The target is the HicB-like antitoxin of toxin-antitoxin system domain-containing protein, from Bacillota.

Target sequence: MKIGYYAIFDYNEYDEKEEAYGISISFPDIPECISCARSEEEGLLMAQEALKLNTLTMQVYELPKMTPLKDINLKDNEKAFFISYNTEDIDLSEFTFYDDEGNVIFLQRK

Starting binder, the first baseline: SEEEIELLESFYESLEKRLDEHVEILLKNARSKKFKKKIYEFADKTMDRIFKFYIEELEEILEKEE

Co-folded model of the target and the binder:
């Protein structure tokens, strides 16, 4: 299953000359899910890790609806990136989960 | 079974470790008290969700083995 949400990269405190975490990262659909980075490239990796950590153990019914890019209001020093991962890239256990339609979903472990 | 429990514990420990490592990076590099508060909220809520998952899965395994 693919899990994906837009992340907002805020460059307001970003300075390329400093090796500091000046890019702030947040997810409009998951307010508690945040990160930060020293560069845009690092930020894509940090955002994905934060998303995985926050959402991997969610049931399907707990996953918020994705806000489409057109409905996201970006400020002058902000960019939006679509951050995603596949649950199939993570070892799922034999645990049984149900989707909104009542179909069985397995969470496999290594 | 005991194998299922061991796998579940391994998965839980892996997630806890990855969360701790991520949060440590964030805390070392946070520039403001306001952002540090957000980091603690992220860590607390994420860890609570991971723990709830662990407990719920463990209970299901134990119930099947009774």
């Amino acid at each position: 299953m693919k899990i994906g949400y837009y992340a907002i990269f805020d460059y307001n405190e970003y300075d390329e000359k400093e090796e500091a975490y000046g890019i702030s990262i947040s997810f409009p659909d998951i307010p508690e899910c945040i990160s930060c980075a020293r560069s845009e490239e690092e930020g894509l990796l940090m955002a994905q890790e934060a998303l995985k950590l926050n959402t991997l153990t969610m049931q399907v019914y707990e996953l918020p609806k994705m806000t489409p890019l057109k409905d996201i209001n970006l400020k002058d020093n902000e960019k939006a990136f679509f951050i995603s991962y596949n649950t199939e890239d993570i070892d799922l256990s034999e645990f049984t989960f149900y989707d909104d339609e009542g179909n069985v979903i397995f969470l496999q472990r290594k | 079974s005991e194998e299922e429990i061991e796998l579940l514990e391994s998965f839980y420990e892996s997630l806890e470790k990855r969360l701790d490592e991520h949060v440590e990076i964030l805390l070392k590099n946070a520039r403001s008290k306001k952002f540090k508060k957000k980091i603690y909220e992220f860590a607390d809520k994420t860890m609570d969700r991971i723990f709830k998952f662990y407990i719920e899965e463990l209970e299901e395994i134990l119930e099947k083995e009774e």

Every structure and every effect described here is computed, not measured: a structural model considers them likely, but no experiment has checked them.

Problem: The first round makes the double mutation Leu8Phe/Glu57Phe. Leu8 is in the binder's first helix and Glu57 is late in its second; neither has a steady contact with the target. Would you be so kind as to tell me whether this variant is predicted to bind more tightly or more loosely than the baseline?

Solution: More loosely, by a plain margin in the prediction, so the baseline stays. Phe8 still finds no steady contact, and Phe57 only grazes the target's Arg109. Perhaps two bulky, greasy rings with so little to rest against bring no benefit, though the contacts don't explain the loss.

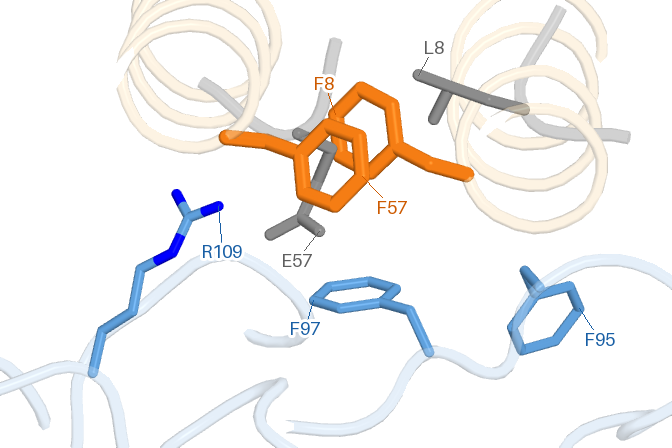
Leu8Phe/Glu57Phe up close, with the old side chains gray, the new ones orange and the target's Phe95, Phe97 and Arg109 blue. These views use one predicted model apiece and draw its polar contacts as dashes; the discussion ignores those that don't recur across predictions.

Problem: Now take Phe53Met/Glu57Leu, both in helix 2. Phe53 lies against the target's Thr57, while Glu57 touches nothing steadily. Which direction is binding predicted to move?

Solution: Downward, and by a large predicted step; the baseline is kept. Met53 still reaches Thr57 and Leu57 remains idle, but elsewhere binder Phe42 loses target Cys33 and binder Thr46 loses its hydrogen bond to target Asn54. One plausible reading is that a flexible methionine fills the space less well than an aromatic ring, though Glu57Leu may share the blame.

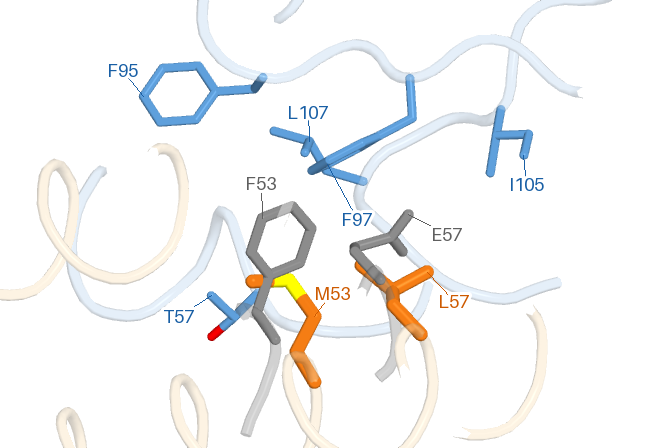
Phe53Met/Glu57Leu, with the target's Thr57, Phe95, Phe97, Ile105 and Leu107.

Problem: His22Gln/Ile25Asn changes two helix 1 residues. His22 hydrogen-bonds to the target's Ser35 and nestles among Met46, Glu49 and Leu53; Ile25 sits against Tyr21. Does the model expect the binder to be left better or worse than the baseline?

Solution: Worse, by a wide predicted margin, and neither mutation is kept. The model no longer places either new side chain reliably, so there are no new contacts to read. Ile25Asn puts a polar group where a greasy one met a tyrosine, which probably hurts, but the two losses can't be separated.

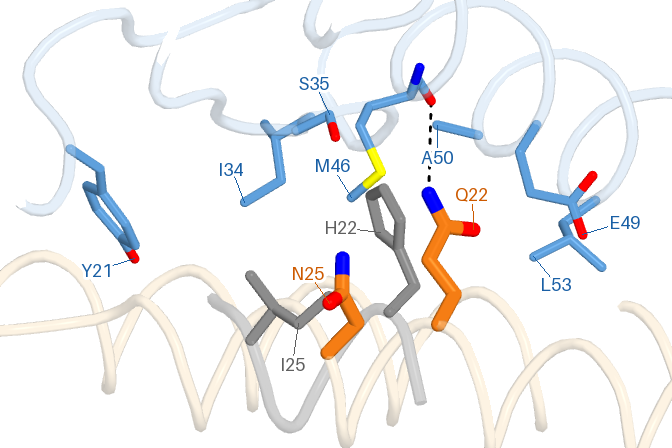
His22Gln/Ile25Asn, with the target's Tyr21, Ile34, Ser35, Met46, Glu49, Ala50 and Leu53.

Problem: Consider Leu26Pro/Glu57Gln. Leu26, in helix 1, packs against the target's Ser35 and Cys36; Glu57, in helix 2, has no steady contact. Is this variant predicted to bind more tightly or more loosely than the baseline?

Solution: Much more loosely, according to the model, and the baseline stands. Pro26 keeps Cys36 but loses Ser35, the whole pose shifts, and binder Ile39 leaves target Ile34. Proline disrupts helices, which is the likely cause; Gln57 is as idle as the glutamate it replaces.

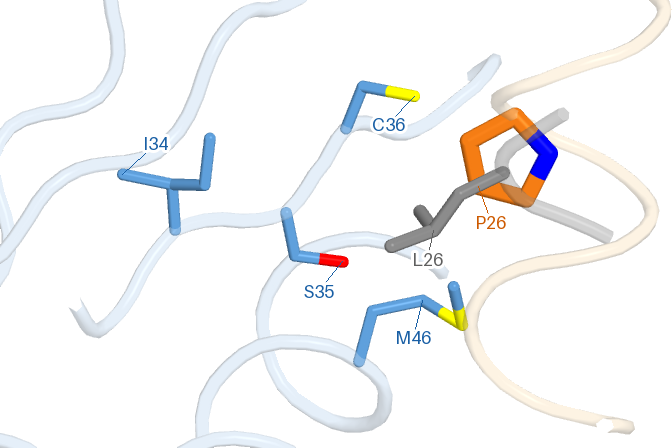
Leu26Pro, with the target's Ile34, Ser35, Cys36 and Met46.

Problem: The next round tests Leu7Tyr/Leu19Gln in helix 1. Leu7 has no steady contact, whereas Leu19 packs against the target's Leu53. Which way should predicted binding go?

Solution: Sharply downward in the model, so both leucines stay. Neither new side chain settles into a position that can be trusted. Swapping a greasy leucine for polar glutamine opposite another leucine is a likely reason, although Leu7Tyr came along and isn't cleared.

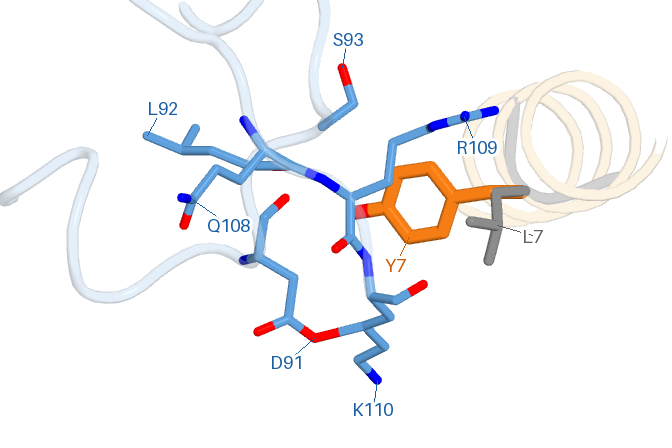
Leu7Tyr, laid onto the earlier design's pose, with the target's Asp91, Leu92, Ser93, Gln108, Arg109 and Lys110.

Problem: Phe11Tyr/Arg31Leu pairs a helix 1 residue with one in the loop between the helices. Phe11 packs on the target's Leu56, and Arg31 forms a salt bridge with Glu18. Is the binder predicted to come out better or worse than the baseline?

Solution: Neither; predicted binding is about equal, and the baseline is retained. Tyr11 turns to target Phe95 and Leu107, while Leu31 rests on Gly22. Tyrosine keeps the aromatic ring, and the lost salt bridge may be offset by contacts gained elsewhere, such as binder Asn29 hydrogen-bonding to target Glu42.

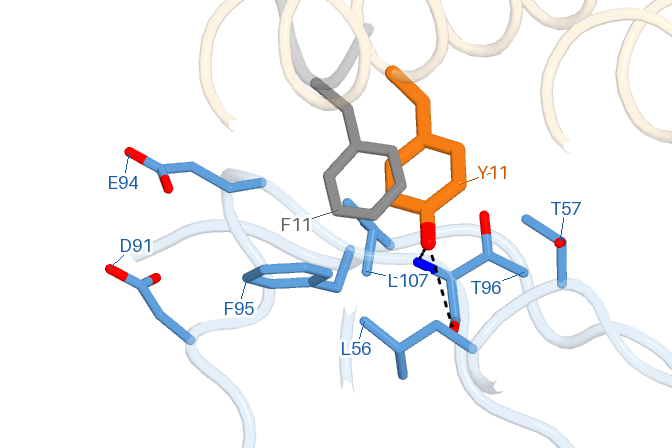
Phe11Tyr, with the target's Leu56, Thr57, Asp91, Glu94, Phe95, Thr96 and Leu107.

Problem: Here comes Ser10Ala/Phe53Tyr. Ser10, in helix 1, has no steady contact; Phe53, in helix 2, packs on the target's Thr57. Would you expect the model to report tighter or looser binding than the baseline?

Solution: Tighter, by a plain predicted margin. Both mutations are carried forward into a new baseline. Ala10 now packs against target Phe97, and Tyr53 keeps Thr57. Losing a polar hydroxyl beside a phenylalanine probably suits position 10, but Tyr53 may contribute too.

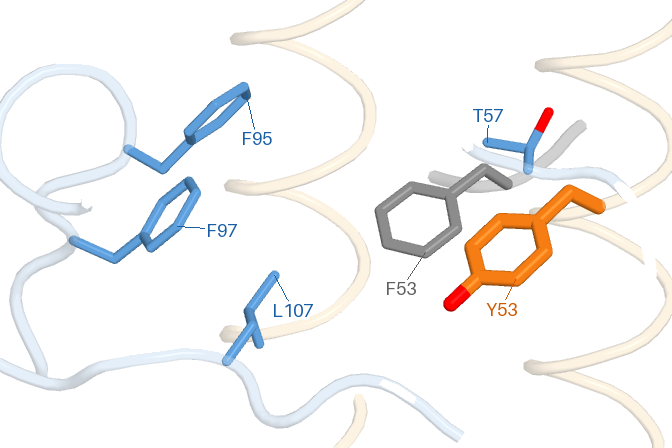
Phe53Tyr, with the target's Thr57, Phe95, Phe97 and Leu107.

Problem: On that new baseline, try Leu26Ile/Asn29Met in helix 1. Leu26 touches the target's Ser35 and Cys36, and Asn29 touches Tyr21. In which direction is binding predicted to move?

Solution: Far downward in the prediction; the baseline doesn't change. Neither replacement is placed with confidence. Isoleucine is as greasy as leucine but branches differently, so shape may matter at position 26, though Asn29Met could equally be at fault.

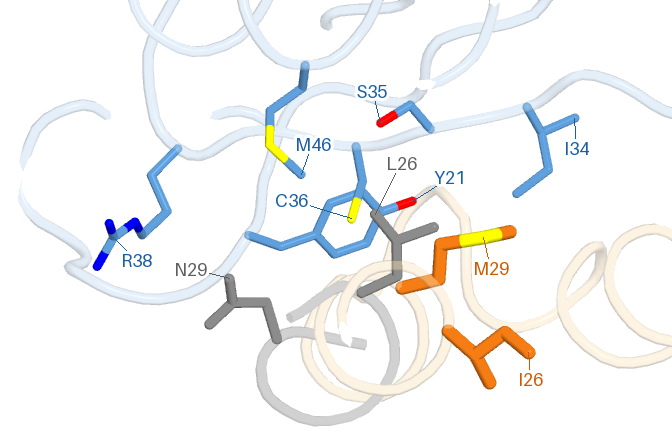
Leu26Ile/Asn29Met, laid onto the earlier design's pose, with the target's Tyr21, Ile34, Ser35, Cys36, Arg38 and Met46.

Problem: Thr46Asn/Glu60Asp alters helix 2. Thr46 packs on the target's Leu53 and hydrogen-bonds to Asn54; Glu60 makes a salt bridge with Lys110. Does the model rate the result better or worse than the baseline?

Solution: Worse, and by a lot, it predicts, so both original residues remain. Asn46 holds on to target Asn54 but gives up Leu53, and Asp60 loses Lys110. Aspartate is one carbon shorter than glutamate, which may explain the broken salt bridge; how the damage divides between the two is unknown.

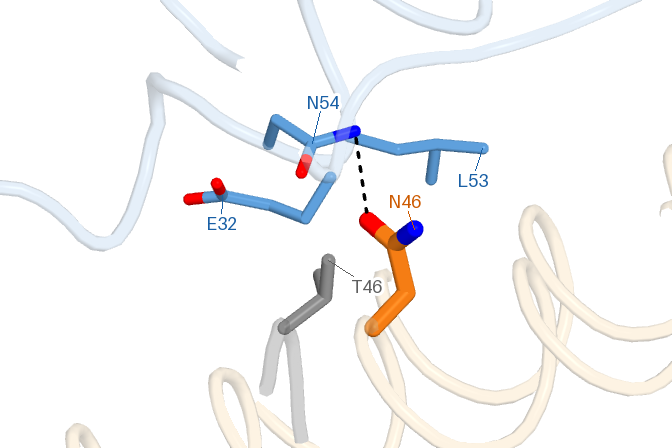
Thr46Asn, with the target's Glu32, Leu53 and Asn54.

Problem: Asn29Leu/Phe42Val touches both helices. Asn29 lies against the target's Tyr21, and Phe42 covers Glu32, Cys33, Ile34 and Ala50. Is the variant predicted to bind more tightly or more loosely than the baseline?

Solution: Far more loosely, by the model's estimate, and the baseline holds. Neither new side chain has a dependable position. Valine is much smaller than phenylalanine and could hardly cover four target residues, a likely reason, with Asn29Leu as a possible accomplice.

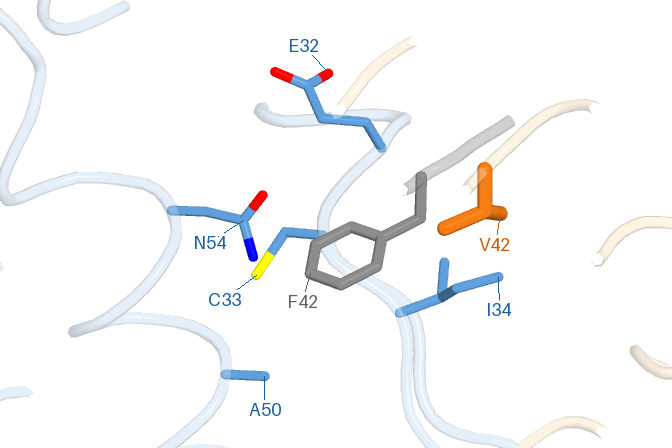
Phe42Val, with the target's Glu32, Cys33, Ile34, Ala50 and Asn54.

Problem: Arg49Gln/Lys64Arg is again in helix 2. Arg49 packs on the target's Met58 and forms a salt bridge with Glu62; Lys64 has no steady contact. Which direction does predicted binding take?

Solution: Upward, plainly, in the prediction, and both mutations join the baseline. Gln49 stays on Met58, hydrogen-bonds to Glu62 instead of pairing charges, and adds a hydrogen bond to the backbone of target Thr57. That extra bond may help, while Arg64 remains without contact.

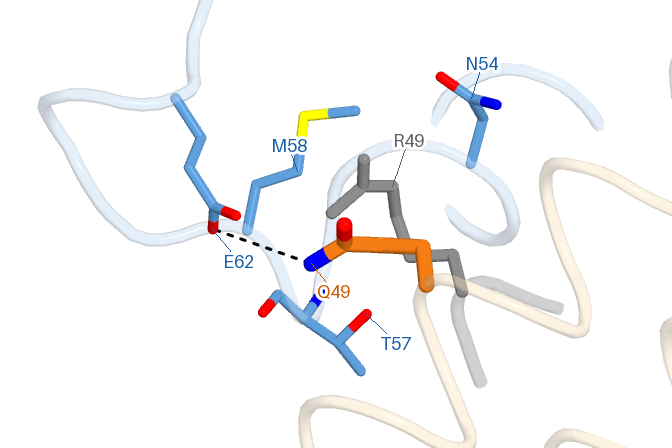
Arg49Gln, with the target's Asn54, Thr57, Met58 and Glu62.

Problem: Next is Ile39Ala/Glu41Phe in helix 2. Ile39 packs on the target's Ile34, and Glu41 touches nothing steadily. Is the binder predicted to be better or worse off than the baseline?

Solution: Better, by a plain predicted margin; this variant becomes the baseline. Ala39 scarcely reaches Ile34, but Phe41 packs on target Glu32. Elsewhere, binder Arg31 pairs with target Glu13 and binder Phe35 reaches Ser35. Replacing an acid near acidic Glu32 with a neutral ring probably helps, though the pair was only tested together.

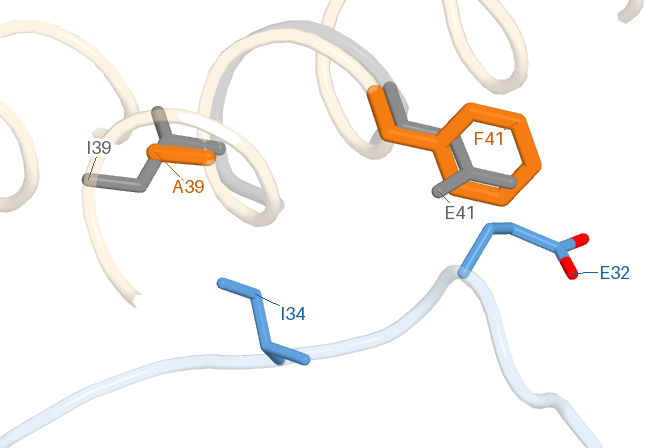
Ile39Ala/Glu41Phe, with the target's Glu32 and Ile34.

Problem: Leu26Thr/Arg31Asn returns to helix 1 and the loop. Leu26 now packs on the target's Ile34, Ser35 and Cys36, and Arg31 has its salt bridge with Glu13. Would the model call this tighter or looser than the baseline?

Solution: Looser, by a plain predicted margin, so the baseline stays. Thr26 drops Ile34, and Asn31 trades the salt bridge for contact with Tyr21. Binder Asn29 gains contacts at Cys36 and Ala37, but binder Phe11 and Ile25 lose theirs with Leu56 and Tyr21. A smaller, more polar residue at 26 and a missing charge at 31 are both plausible causes.

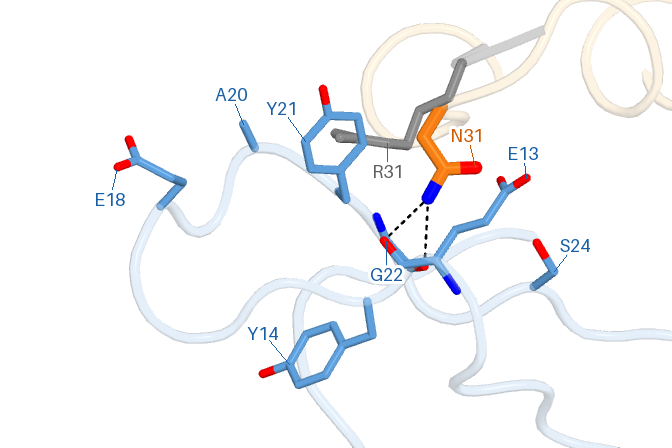
Arg31Asn, with the target's Glu13, Tyr14, Glu18, Ala20, Tyr21, Gly22 and Ser24.

Problem: Leu7Gln/His22Arg sits in helix 1. Leu7 packs on the target's Leu107; His22 hydrogen-bonds to Ser35 and touches Met46, Glu49, Ala50 and Leu53. Where is binding predicted to go?

Solution: Steeply downward, the model says, and neither mutation is adopted. Gln7 merely brushes target Gln108, and Arg22 keeps only Met46 and Leu53. Arginine is longer than histidine and may not fit the same pocket, but the loss of greasy Leu7 could matter as well.

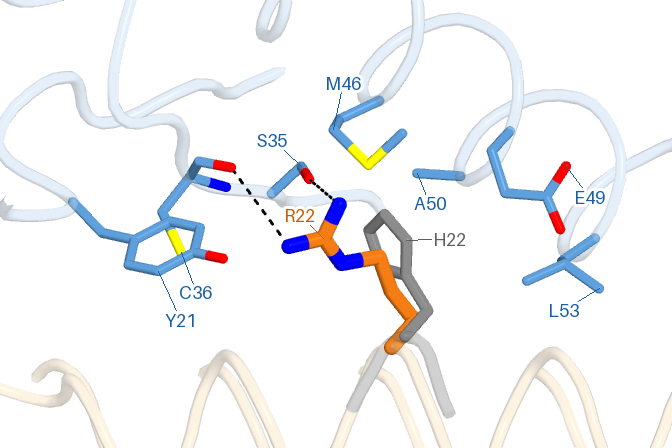
His22Arg, with the target's Tyr21, Ser35, Cys36, Met46, Glu49, Ala50 and Leu53.

Problem: Phe41Tyr/Ile50Leu modifies helix 2. Phe41 packs on the target's Glu32, and Ile50 has only light contact with Leu53 and Thr57. Does the model leave this binder better or worse than the baseline?

Solution: Worse, plainly, in the prediction; the baseline is unchanged. Yet Tyr41 still packs on Glu32, Leu50 settles on Thr57, and binder Leu15 gains Phe95. Only the packing of binder Thr46 on target Asn54 disappears, so the contacts don't really account for the result.

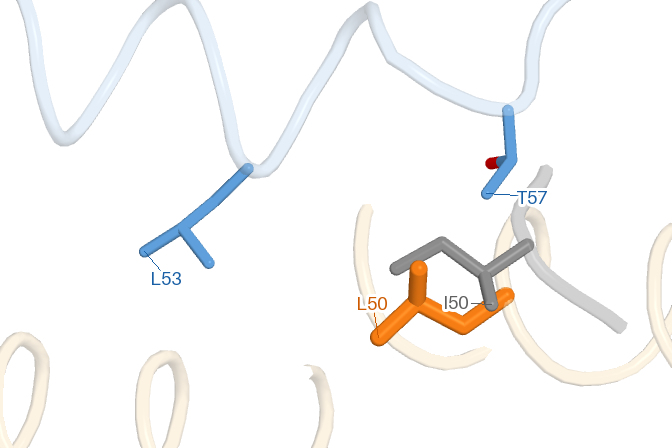
Ile50Leu, with the target's Leu53 and Thr57.

Problem: Ser14Asn/Lys38Arg takes one residue from each helix. Ser14 packs on the target's Phe95, and Lys38 barely meets Ile34. Is predicted binding tighter or looser than the baseline?

Solution: Neither; the model sees about the same binding, and the baseline is kept. Asn14 still packs on Phe95, and Arg38 lies more firmly on Ile34. Both swaps preserve the general character of the side chain, polar at 14 and positive at 38, which may be why little changes.

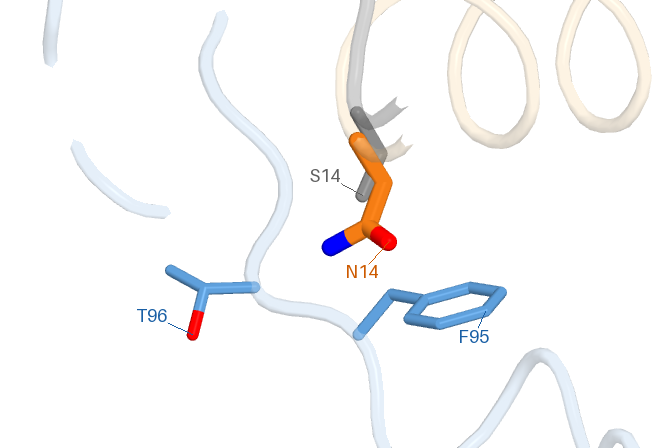
Ser14Asn, with the target's Phe95 and Thr96.

The overall best is therefore the baseline set by Ile39Ala/Glu41Phe, which also carries Ser10Ala/Phe53Tyr and Arg49Gln/Lys64Arg. It is predicted to bind far better than the starting binder.

Final binder: SEEEIELLEAFYESLEKRLDEHVEILLKNARSKKFKKKAYFFADKTMDQIFKYYIEELEEILEREE

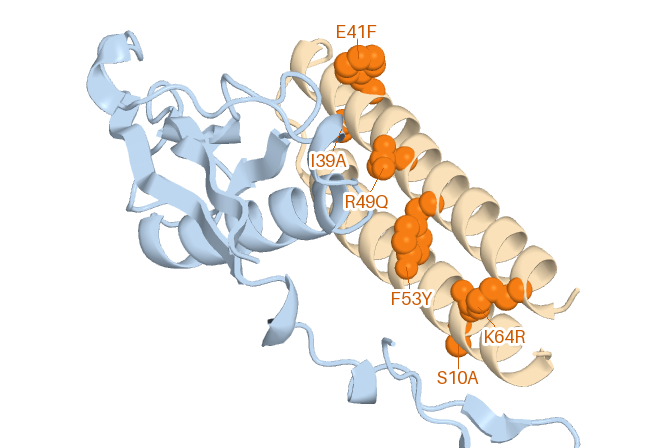
The whole final complex, with the target pale blue, the binder pale orange and the side chains that differ from the start shown as orange spheres.

What does this target want from a binder? The predictions favor a greasy core with polar contacts around it. In helix 1, keep leucine at 26 against target Ile34, Ser35 and Cys36: proline, isoleucine and threonine all came with losses. Keep His22 for Ser35 and its neighbors, since glutamine and arginine both fared badly, and keep leucine at 19 and isoleucine at 25. Asn29 is best left alone, as both greasy replacements came with large losses. An aromatic residue suits 11, and small alanine suits 10 beside Phe97.

In helix 2, the predictions favor large Phe42 over the Glu32 to Ile34 strand and Ala50, phenylalanine at 41, threonine at 46, glutamine at 49 and an aromatic ring at 53. Position 57 offers little: phenylalanine, leucine and glutamine there never accompanied a gain. In the loop, Arg31 can pair with the target's acids, but leucine did about as well in one setting, so that charge looks useful rather than essential. Avoid helix breakers, shrunken core side chains and polar groups facing greasy ones. Most of these mutations were tested in pairs, so the lessons for single positions remain tentative.